# Mutations in a minibinder against a STAS/SEC14 domain-containing protein

The target was a STAS/SEC14 domain-containing protein from Verrucomicrobiota.

Target sequence: MPYKTEWRNRGVCWTYTGTVSGEDILKSNLDIYGDERFDDLKYQIVNLLEAEKIEVSERHMQKVAHLDAAAARTNKRVRVAVVAADKDARLLHELYVKHLSDGGWTSKLFDSIESAEAWVK

Starting binder sequence: MKFSIEKLRKAINKFEKNVEAEGLAGVFEEIVEMIEEAIELQKKKKKEGEDDEKVVEEARRRIRRYLKLLEGLAEEFKEELEKKLKK

Modelled complex:
Amino acid sequence: MPYKTEWRNRGVCWTYTGTVSGEDILKSNLDIYGDERFDDLKYQIVNLLEAEKIEVSERHMQKVAHLDAAAARTNKRVRVAVVAADKDARLLHELYVKHLSDGGWTSKLFDSIESAEAWVK
Amino acid sequence: MKFSIEKLRKAINKFEKNVEAEGLAGVFEEIVEMIEEAIELQKKKKKEGEDDEKVVEEARRRIRRYLKLLEGLAEEFKEELEKKLKK
């Protein structure tokens, strides 16, 4: 399994490893949207620092953005912290933000887990 | 009037192509798969001897949440269609 899901107090952190696909990102998000703890969730940390390869297209980012917009109708106040140092990850984050609707969620990119955790606090 | 998942899937794909709401049909399919997985997990837990009433209740809660997610996605479709028709 190329990701690990860690639930926290009103937060969730995914750690991706190996080759990360768009289907992996969709599945990891759907896993938590099926969980009742999502209703009170304040943040998501998307940790890509340990990913060896990211095979995600713009179309996959559009799917994730549509999925998140639908989820935002249930919970409008989620901070999405994406943690990555890779230039490809930065581009994917820009595509996600471009397609994210006016759902009220905020997304930011960070170089470290520590800075991401400080922001979602 | 008879509802068909395949007719809905085809209509969503056609709508997506015409209004540039790319990926919406794919998200619908992924959510339906999560519902199917919840049903299969229920069957597996029953075979493993877990309490039938508890297993069914857990599946109902999870499926209800995915149905709500589908409802939200349908609203996204509606809003995109309304934007296109105003042009």

All structures and effects on binding described here came from computation, and none was measured experimentally.

Mutant 1. Ile12Leu was predicted to be neutral. Position 12 lay in the binder's first helix, where neither isoleucine nor leucine made lasting contact with the target, so the exchange of similar hydrophobic residues probably mattered little. The starting design remained the current lead.

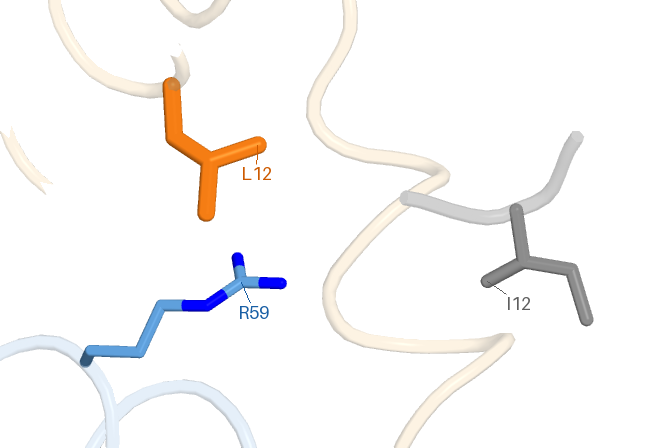
Ile12Leu near target Arg59, with the old binder overlaid on the new pose, the old side chain in gray, the new one in orange and target residues in blue. The close-ups each come from a single predicted structure, whose polar contacts are dashed; the discussion ignores those that don't recur across predictions.

Mutant 2. Arg65Asp/Tyr66Asp, in the third helix, was expected to reduce affinity sharply. Arg65 had formed a salt bridge with target Asp39, hydrogen-bonded to the backbone of Tyr33 and Asp35, and rested against Gly34, Asp35 and Glu36. Binder Tyr66 had covered target Leu30 and Gly34 and hydrogen-bonded to the Leu30 backbone. The mutant could not be placed reliably on the target, plausibly because short, negative side chains suited this acidic patch poorly.

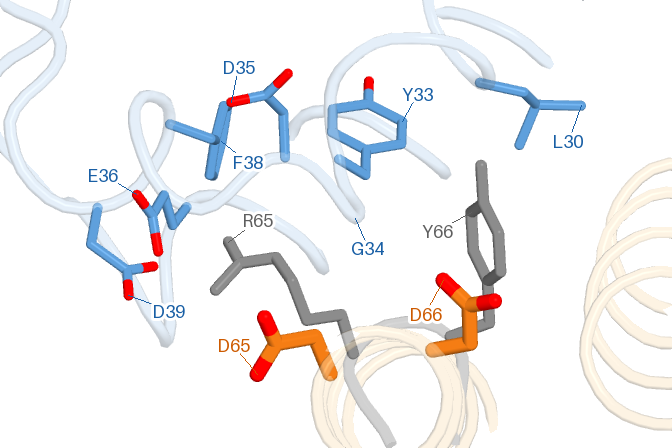
Arg65Asp/Tyr66Asp with target Leu30, Tyr33, Gly34, Asp35, Glu36 and Asp39.

Mutant 3. Met34Asp was predicted to be deleterious. From the second helix, methionine had lain against target Lys27 and Leu30. Aspartate formed a salt bridge with Lys27 but gave up that packing, suggesting that a charge pair could not replace the nonpolar contact of a longer side chain.

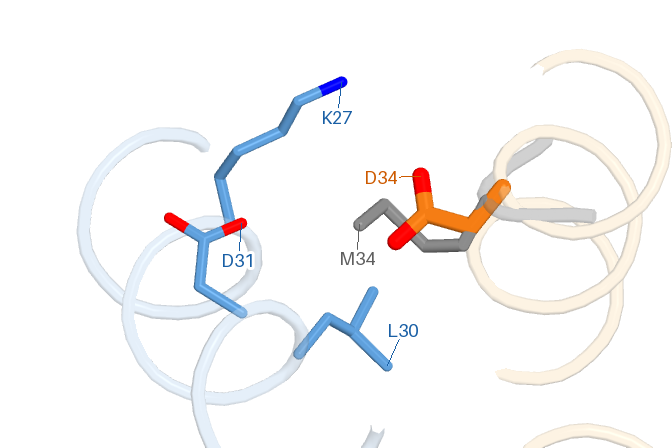
Met34Asp with target Lys27, Leu30 and Asp31.

Mutant 4. The combination Met34Glu/Gly72Ser was predicted to be neutral and was not retained. Unlike aspartate, glutamate preserved the packing against target Lys27 and Leu30 while pairing with Lys27, although it came close to the like-charged Asp31. In the third helix, Ser72 kept glycine's backbone hydrogen bond to target Arg73 and added packing against Ala70 and Arg73. Binder Lys68 also settled against target Thr74. Gains and penalties may have cancelled.

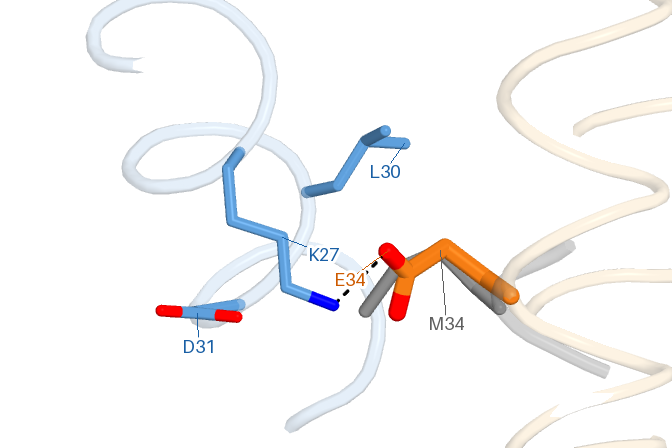
Met34Glu with target Lys27, Leu30 and Asp31.

Mutant 5. Ile31Leu was expected to reduce affinity. This second-helix isoleucine had only grazed target Leu30 and Leu67. Leucine pressed more closely on Leu30, but binder Met34 lost its contact with target Lys27. The different branching may have disturbed the way neighboring side chains fitted together.

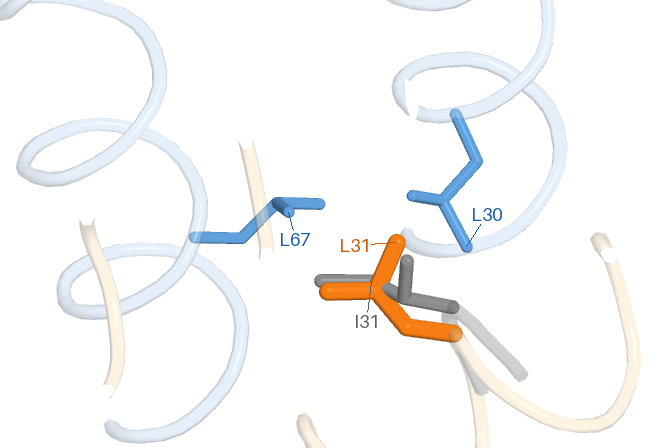
Ile31Leu with target Leu30 and Leu67.

Mutant 6. A deleterious effect was predicted for Lys68Tyr, in the third helix. Lysine had brushed target Thr74, and tyrosine made similarly marginal contact with Arg73. Binder Glu76 gained a hydrogen bond to target His66, while binder Glu79 lost its salt bridge to Arg73. The ring may have unsettled the contacts around that arginine while offering little packing itself.

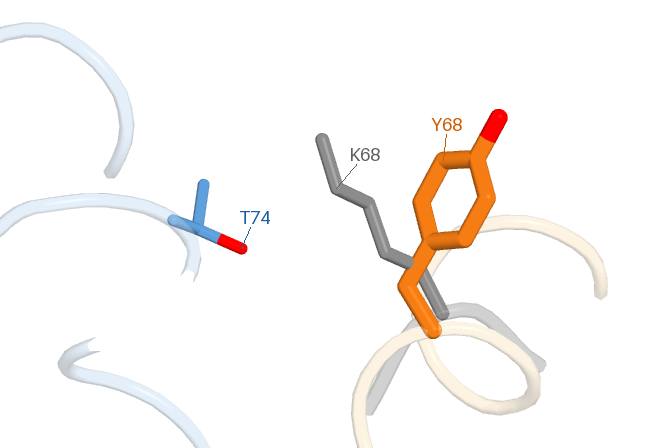
Lys68Tyr with target Thr74.

Mutant 7. Arg65Phe/Leu73Pro was predicted to be strongly deleterious, and no reliable bound arrangement emerged. Phenylalanine could supply neither the charge nor the hydrogen bonds that Arg65 had offered the target's acidic patch. Proline replaced a leucine that had packed against target His66 and Ala70, and it was also liable to distort the third helix. Either mutation could have been responsible.

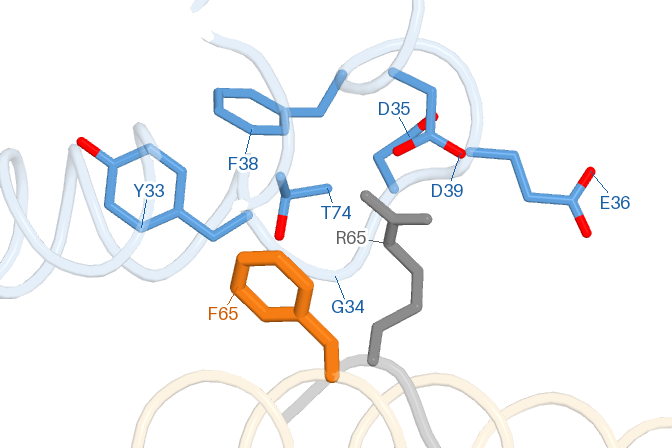
Arg65Phe with target Tyr33, Gly34, Asp35, Glu36 and Asp39.

Mutant 8. A large reduction in affinity was expected for Arg65Asp/Glu82Thr, which also lacked a dependable pose. Glu82, late in the third helix, had made no persistent target contact. The likelier cause was therefore the charge reversal at position 65, facing target Asp35, Glu36 and Asp39, although it was not tested alone.

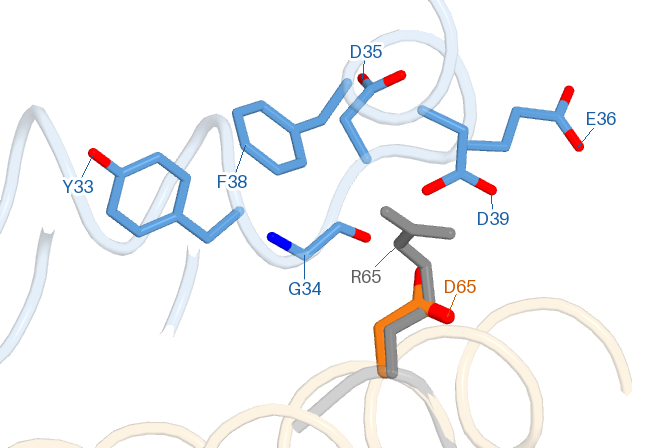
Arg65Asp with target Tyr33, Gly34, Asp35, Glu36 and Asp39.

Mutant 9. Leu24Phe was expected to enhance affinity. Both leucine and phenylalanine at this second-helix position packed against target His66, so the gain involved no new partner. A broad aromatic ring may have matched the flat histidine side chain better. This mutant became the current lead, and Phe24 was carried forward.

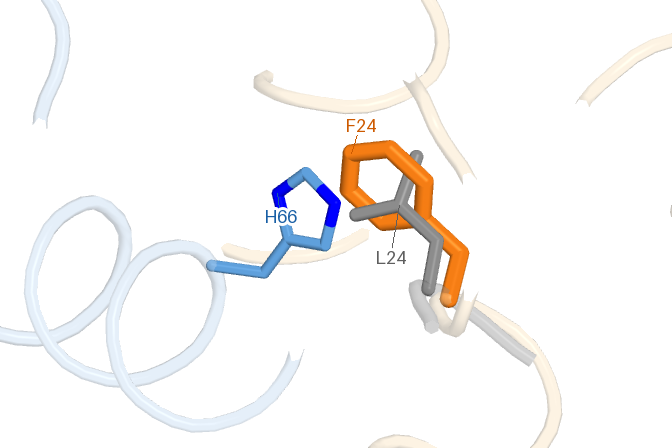
Leu24Phe with target His66.

Mutant 10. Relative to the current lead, Arg61Ala/Tyr66Thr was predicted to be highly deleterious. Arg61, in the third helix, had only skimmed target Glu36, whereas Tyr66 had hydrogen-bonded to the Leu30 backbone and covered Gly34. Neither replacement kept a stable contact. Binder Glu22 also lost its salt bridge to target Arg59, and binder Met34 and Glu37 disengaged from Lys27. Removing the tyrosine was the more probable cause, since threonine lacked its reach.

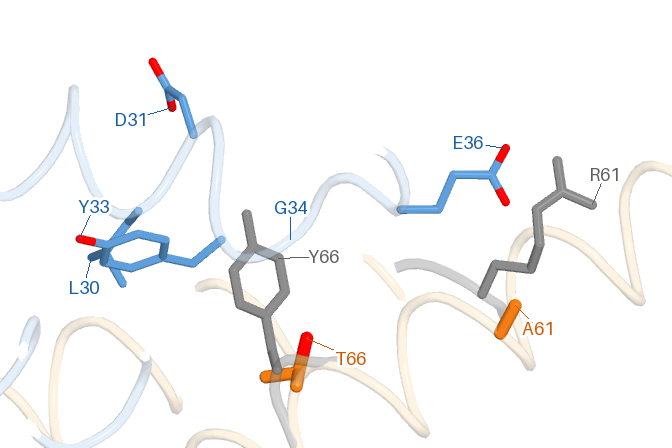
Arg61Ala/Tyr66Thr with target Leu30, Asp31, Tyr33, Gly34 and Glu36.

Mutant 11. Gly23Asn was expected to reduce affinity. Glycine, in the loop between the first two helices, had made only faint contact with target Lys63 and His66. Asparagine hydrogen-bonded to Arg59 and Gln62 and packed against Arg59 and Lys63, while binder Glu22 lost its backbone hydrogen bond to target His66. The added contacts thus brought no predicted benefit, and the reason for the decline was not evident.

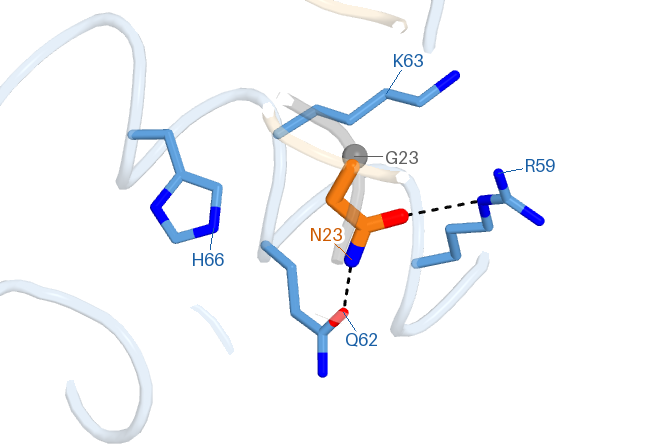
Gly23Asn with target Arg59, Gln62, Lys63 and His66.

Mutant 12. Glu22His/Arg61Leu was predicted to be neutral and was not kept. At the end of the first helix, histidine exchanged the salt bridge with target Arg59 for packing against it and preserved the backbone hydrogen bond to His66. Leu61 lost arginine's glancing contact with target Glu36, and binder Arg65 lost its hydrogen bonds to the Tyr33 and Asp35 backbone. Tolerance of this pair supported the inference that Tyr66 had been the more important loss in mutant 10.

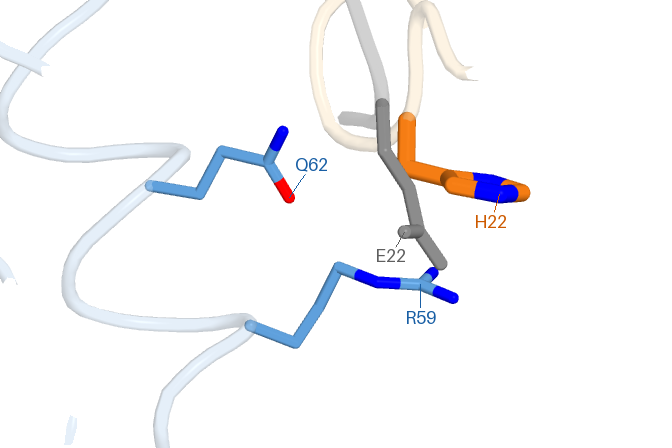
Glu22His with target Arg59 and Gln62.

Mutant 13. No appreciable change in affinity was expected from Glu79Asp, and the current lead stood. The shorter acid, in the third helix, still formed a salt bridge with target Arg73, and binder Glu76 gained packing against that arginine. Side-chain length appeared unimportant here while the charge pair survived.

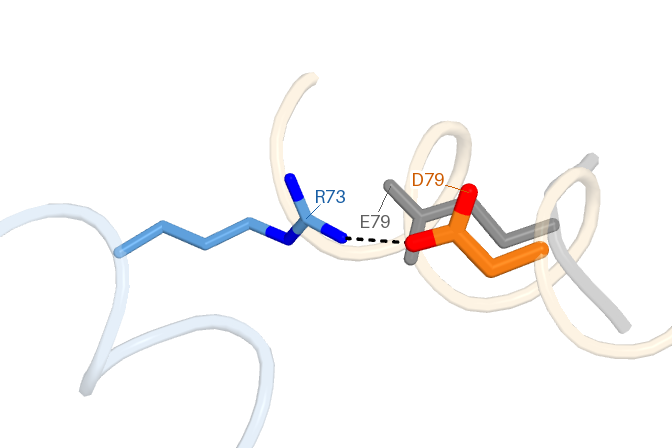
Glu79Asp with target Arg73.

Mutant 14. Glu20Trp/Leu73His was predicted to be strongly deleterious. Neither residue at position 20, in the first helix, held a steady target contact. Histidine at 73 made only weak contact with target His66 and Ala70, where leucine had fitted closely, and binder Glu22 and Phe24 also lost their interactions with His66. The more polar ring probably disrupted the packing around that residue, though a contribution from tryptophan could not be excluded.

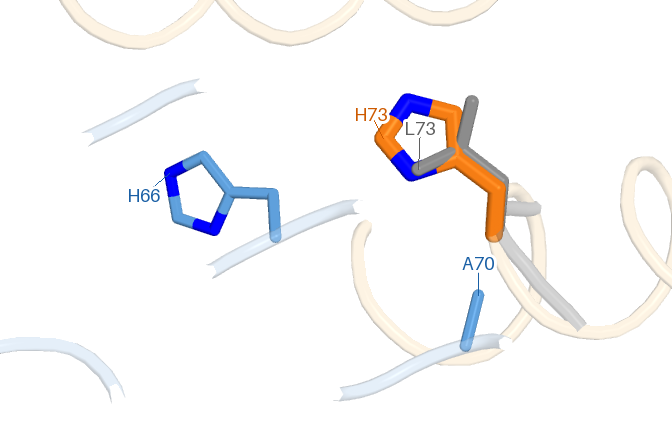
Leu73His with target His66 and Ala70.

Mutant 15. Glu30Lys/Gly72Asn was predicted to be beneficial. In the second helix, lysine turned a like-charge encounter with target Glu23 into a salt bridge. Gly72 had scarcely reached target Ala70 and Arg73 in the current lead, whereas asparagine packed against both and hydrogen-bonded to Thr74 and the Ala70 backbone. Binder Glu22 lost its salt bridge to target Arg59. Either mutation or both may have produced the gain, and both were carried forward in the new lead.

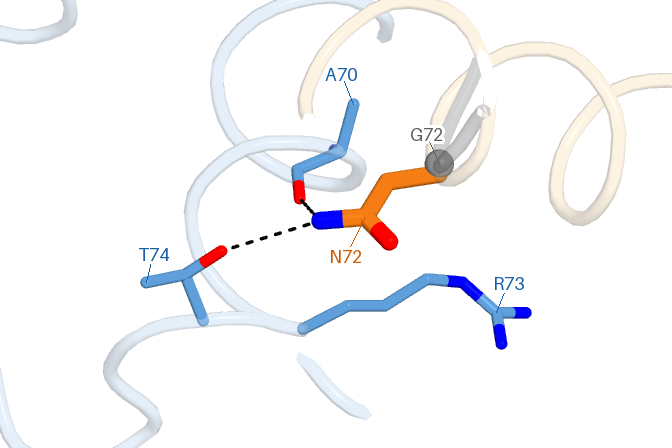
Gly72Asn with target Ala70, Arg73 and Thr74.

Mutant 16. Ile31Leu, now made in the new lead, was again expected to reduce affinity. Leucine retained only slight contact with target Leu30 and none with Leu67. Binder Glu37 lost its salt bridge to target Lys27, Arg62 its hydrogen bond to the Gly34 backbone, and Glu22 its backbone hydrogen bond to Gln62. These scattered losses suggested that isoleucine helped position other interface residues.

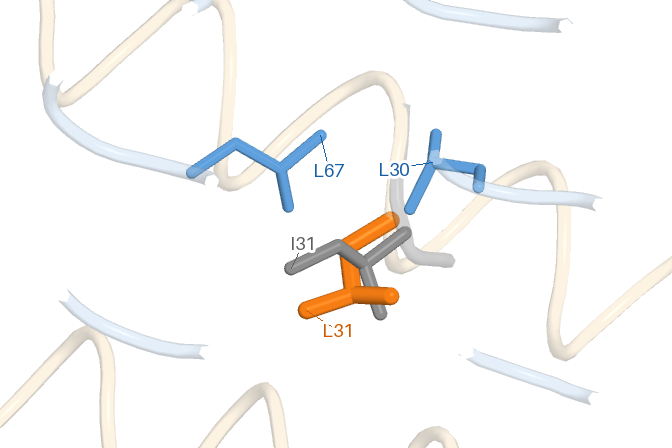
Ile31Leu with target Leu30 and Leu67.

Mutant 17. The prediction for Ile31Met/Met34Glu was likewise deleterious. Methionine grazed target Leu30 and Leu67 much as isoleucine had. Glu34 again kept the packing against target Lys27 and Leu30 and paired with Lys27, close to the like-charged Asp31. The earlier results at position 31 pointed toward the loss of isoleucine, but repulsion from Asp31 may also have contributed.

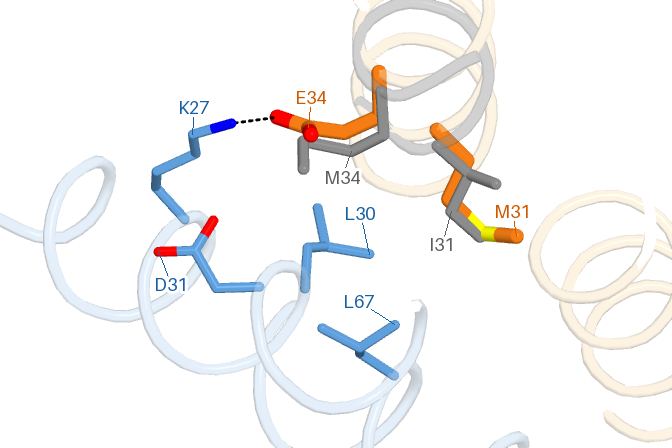
Ile31Met/Met34Glu with target Lys27, Leu30, Asp31 and Leu67.

Mutant 18. Gly23Thr was predicted to be neutral and was not retained. Threonine packed against target Gln62, Lys63 and His66, which glycine had merely approached, but binder Glu22 lost its backbone hydrogen bonds to Gln62 and His66. As with asparagine, a side chain in this loop seemed to gain contacts at the expense of the neighboring backbone.

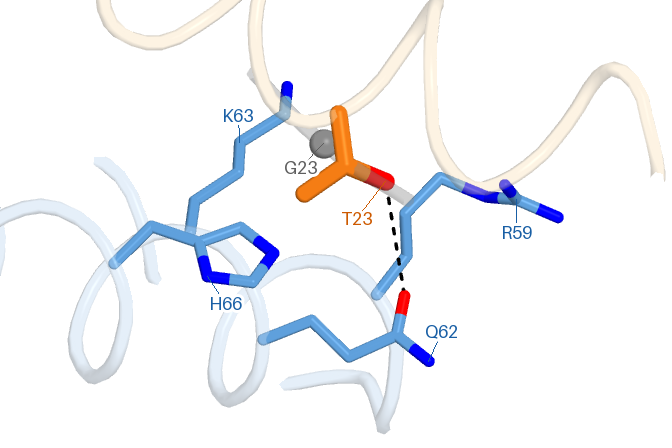
Gly23Thr with target Arg59, Gln62, Lys63 and His66.

The best design overall was mutant 15, carrying Leu24Phe/Glu30Lys/Gly72Asn. Its interface was modelled with confidence, and its predicted binding was much better than that of the starting design.

Final binder sequence: MKFSIEKLRKAINKFEKNVEAEGFAGVFEKIVEMIEEAIELQKKKKKEGEDDEKVVEEARRRIRRYLKLLENLAEEFKEELEKKLKK

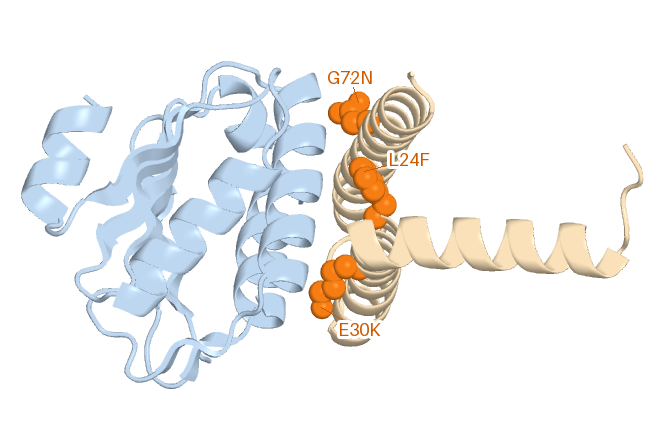
The final complex, with the target in pale blue, the binder in pale orange and the side chains that differ from the start as orange spheres.

Overall, the predictions favored a nonpolar center bordered by complementary charges. In the center, binder Val27, Leu69 and Leu73 covered the target surface around Leu67 and Ala70, and an aromatic residue at 24 was preferred to leucine against target His66. Binder Tyr66 and a long side chain at 34 covered target Leu30, with isoleucine the preferred residue nearby at 31.

At the edges, the favored design placed Arg65 against the target's acidic patch, Arg62 at the Gly34 backbone and Lys30 opposite Glu23. Acidic binder residues met the target's basic ones: Glu20 at Arg59, Glu37 at Lys27, and Glu76 and Glu79 at Arg73. Asn72 supplied hydrogen bonds at target Ala70 and Thr74, although its benefit was not separated from that of Lys30.

The largest predicted losses came from double mutants that replaced binder Arg65, Tyr66 or Leu73. The predictions also argued against aspartate at 34, tyrosine at 68 and asparagine at 23, and they favored keeping Ile31 despite its slight direct contact with the target.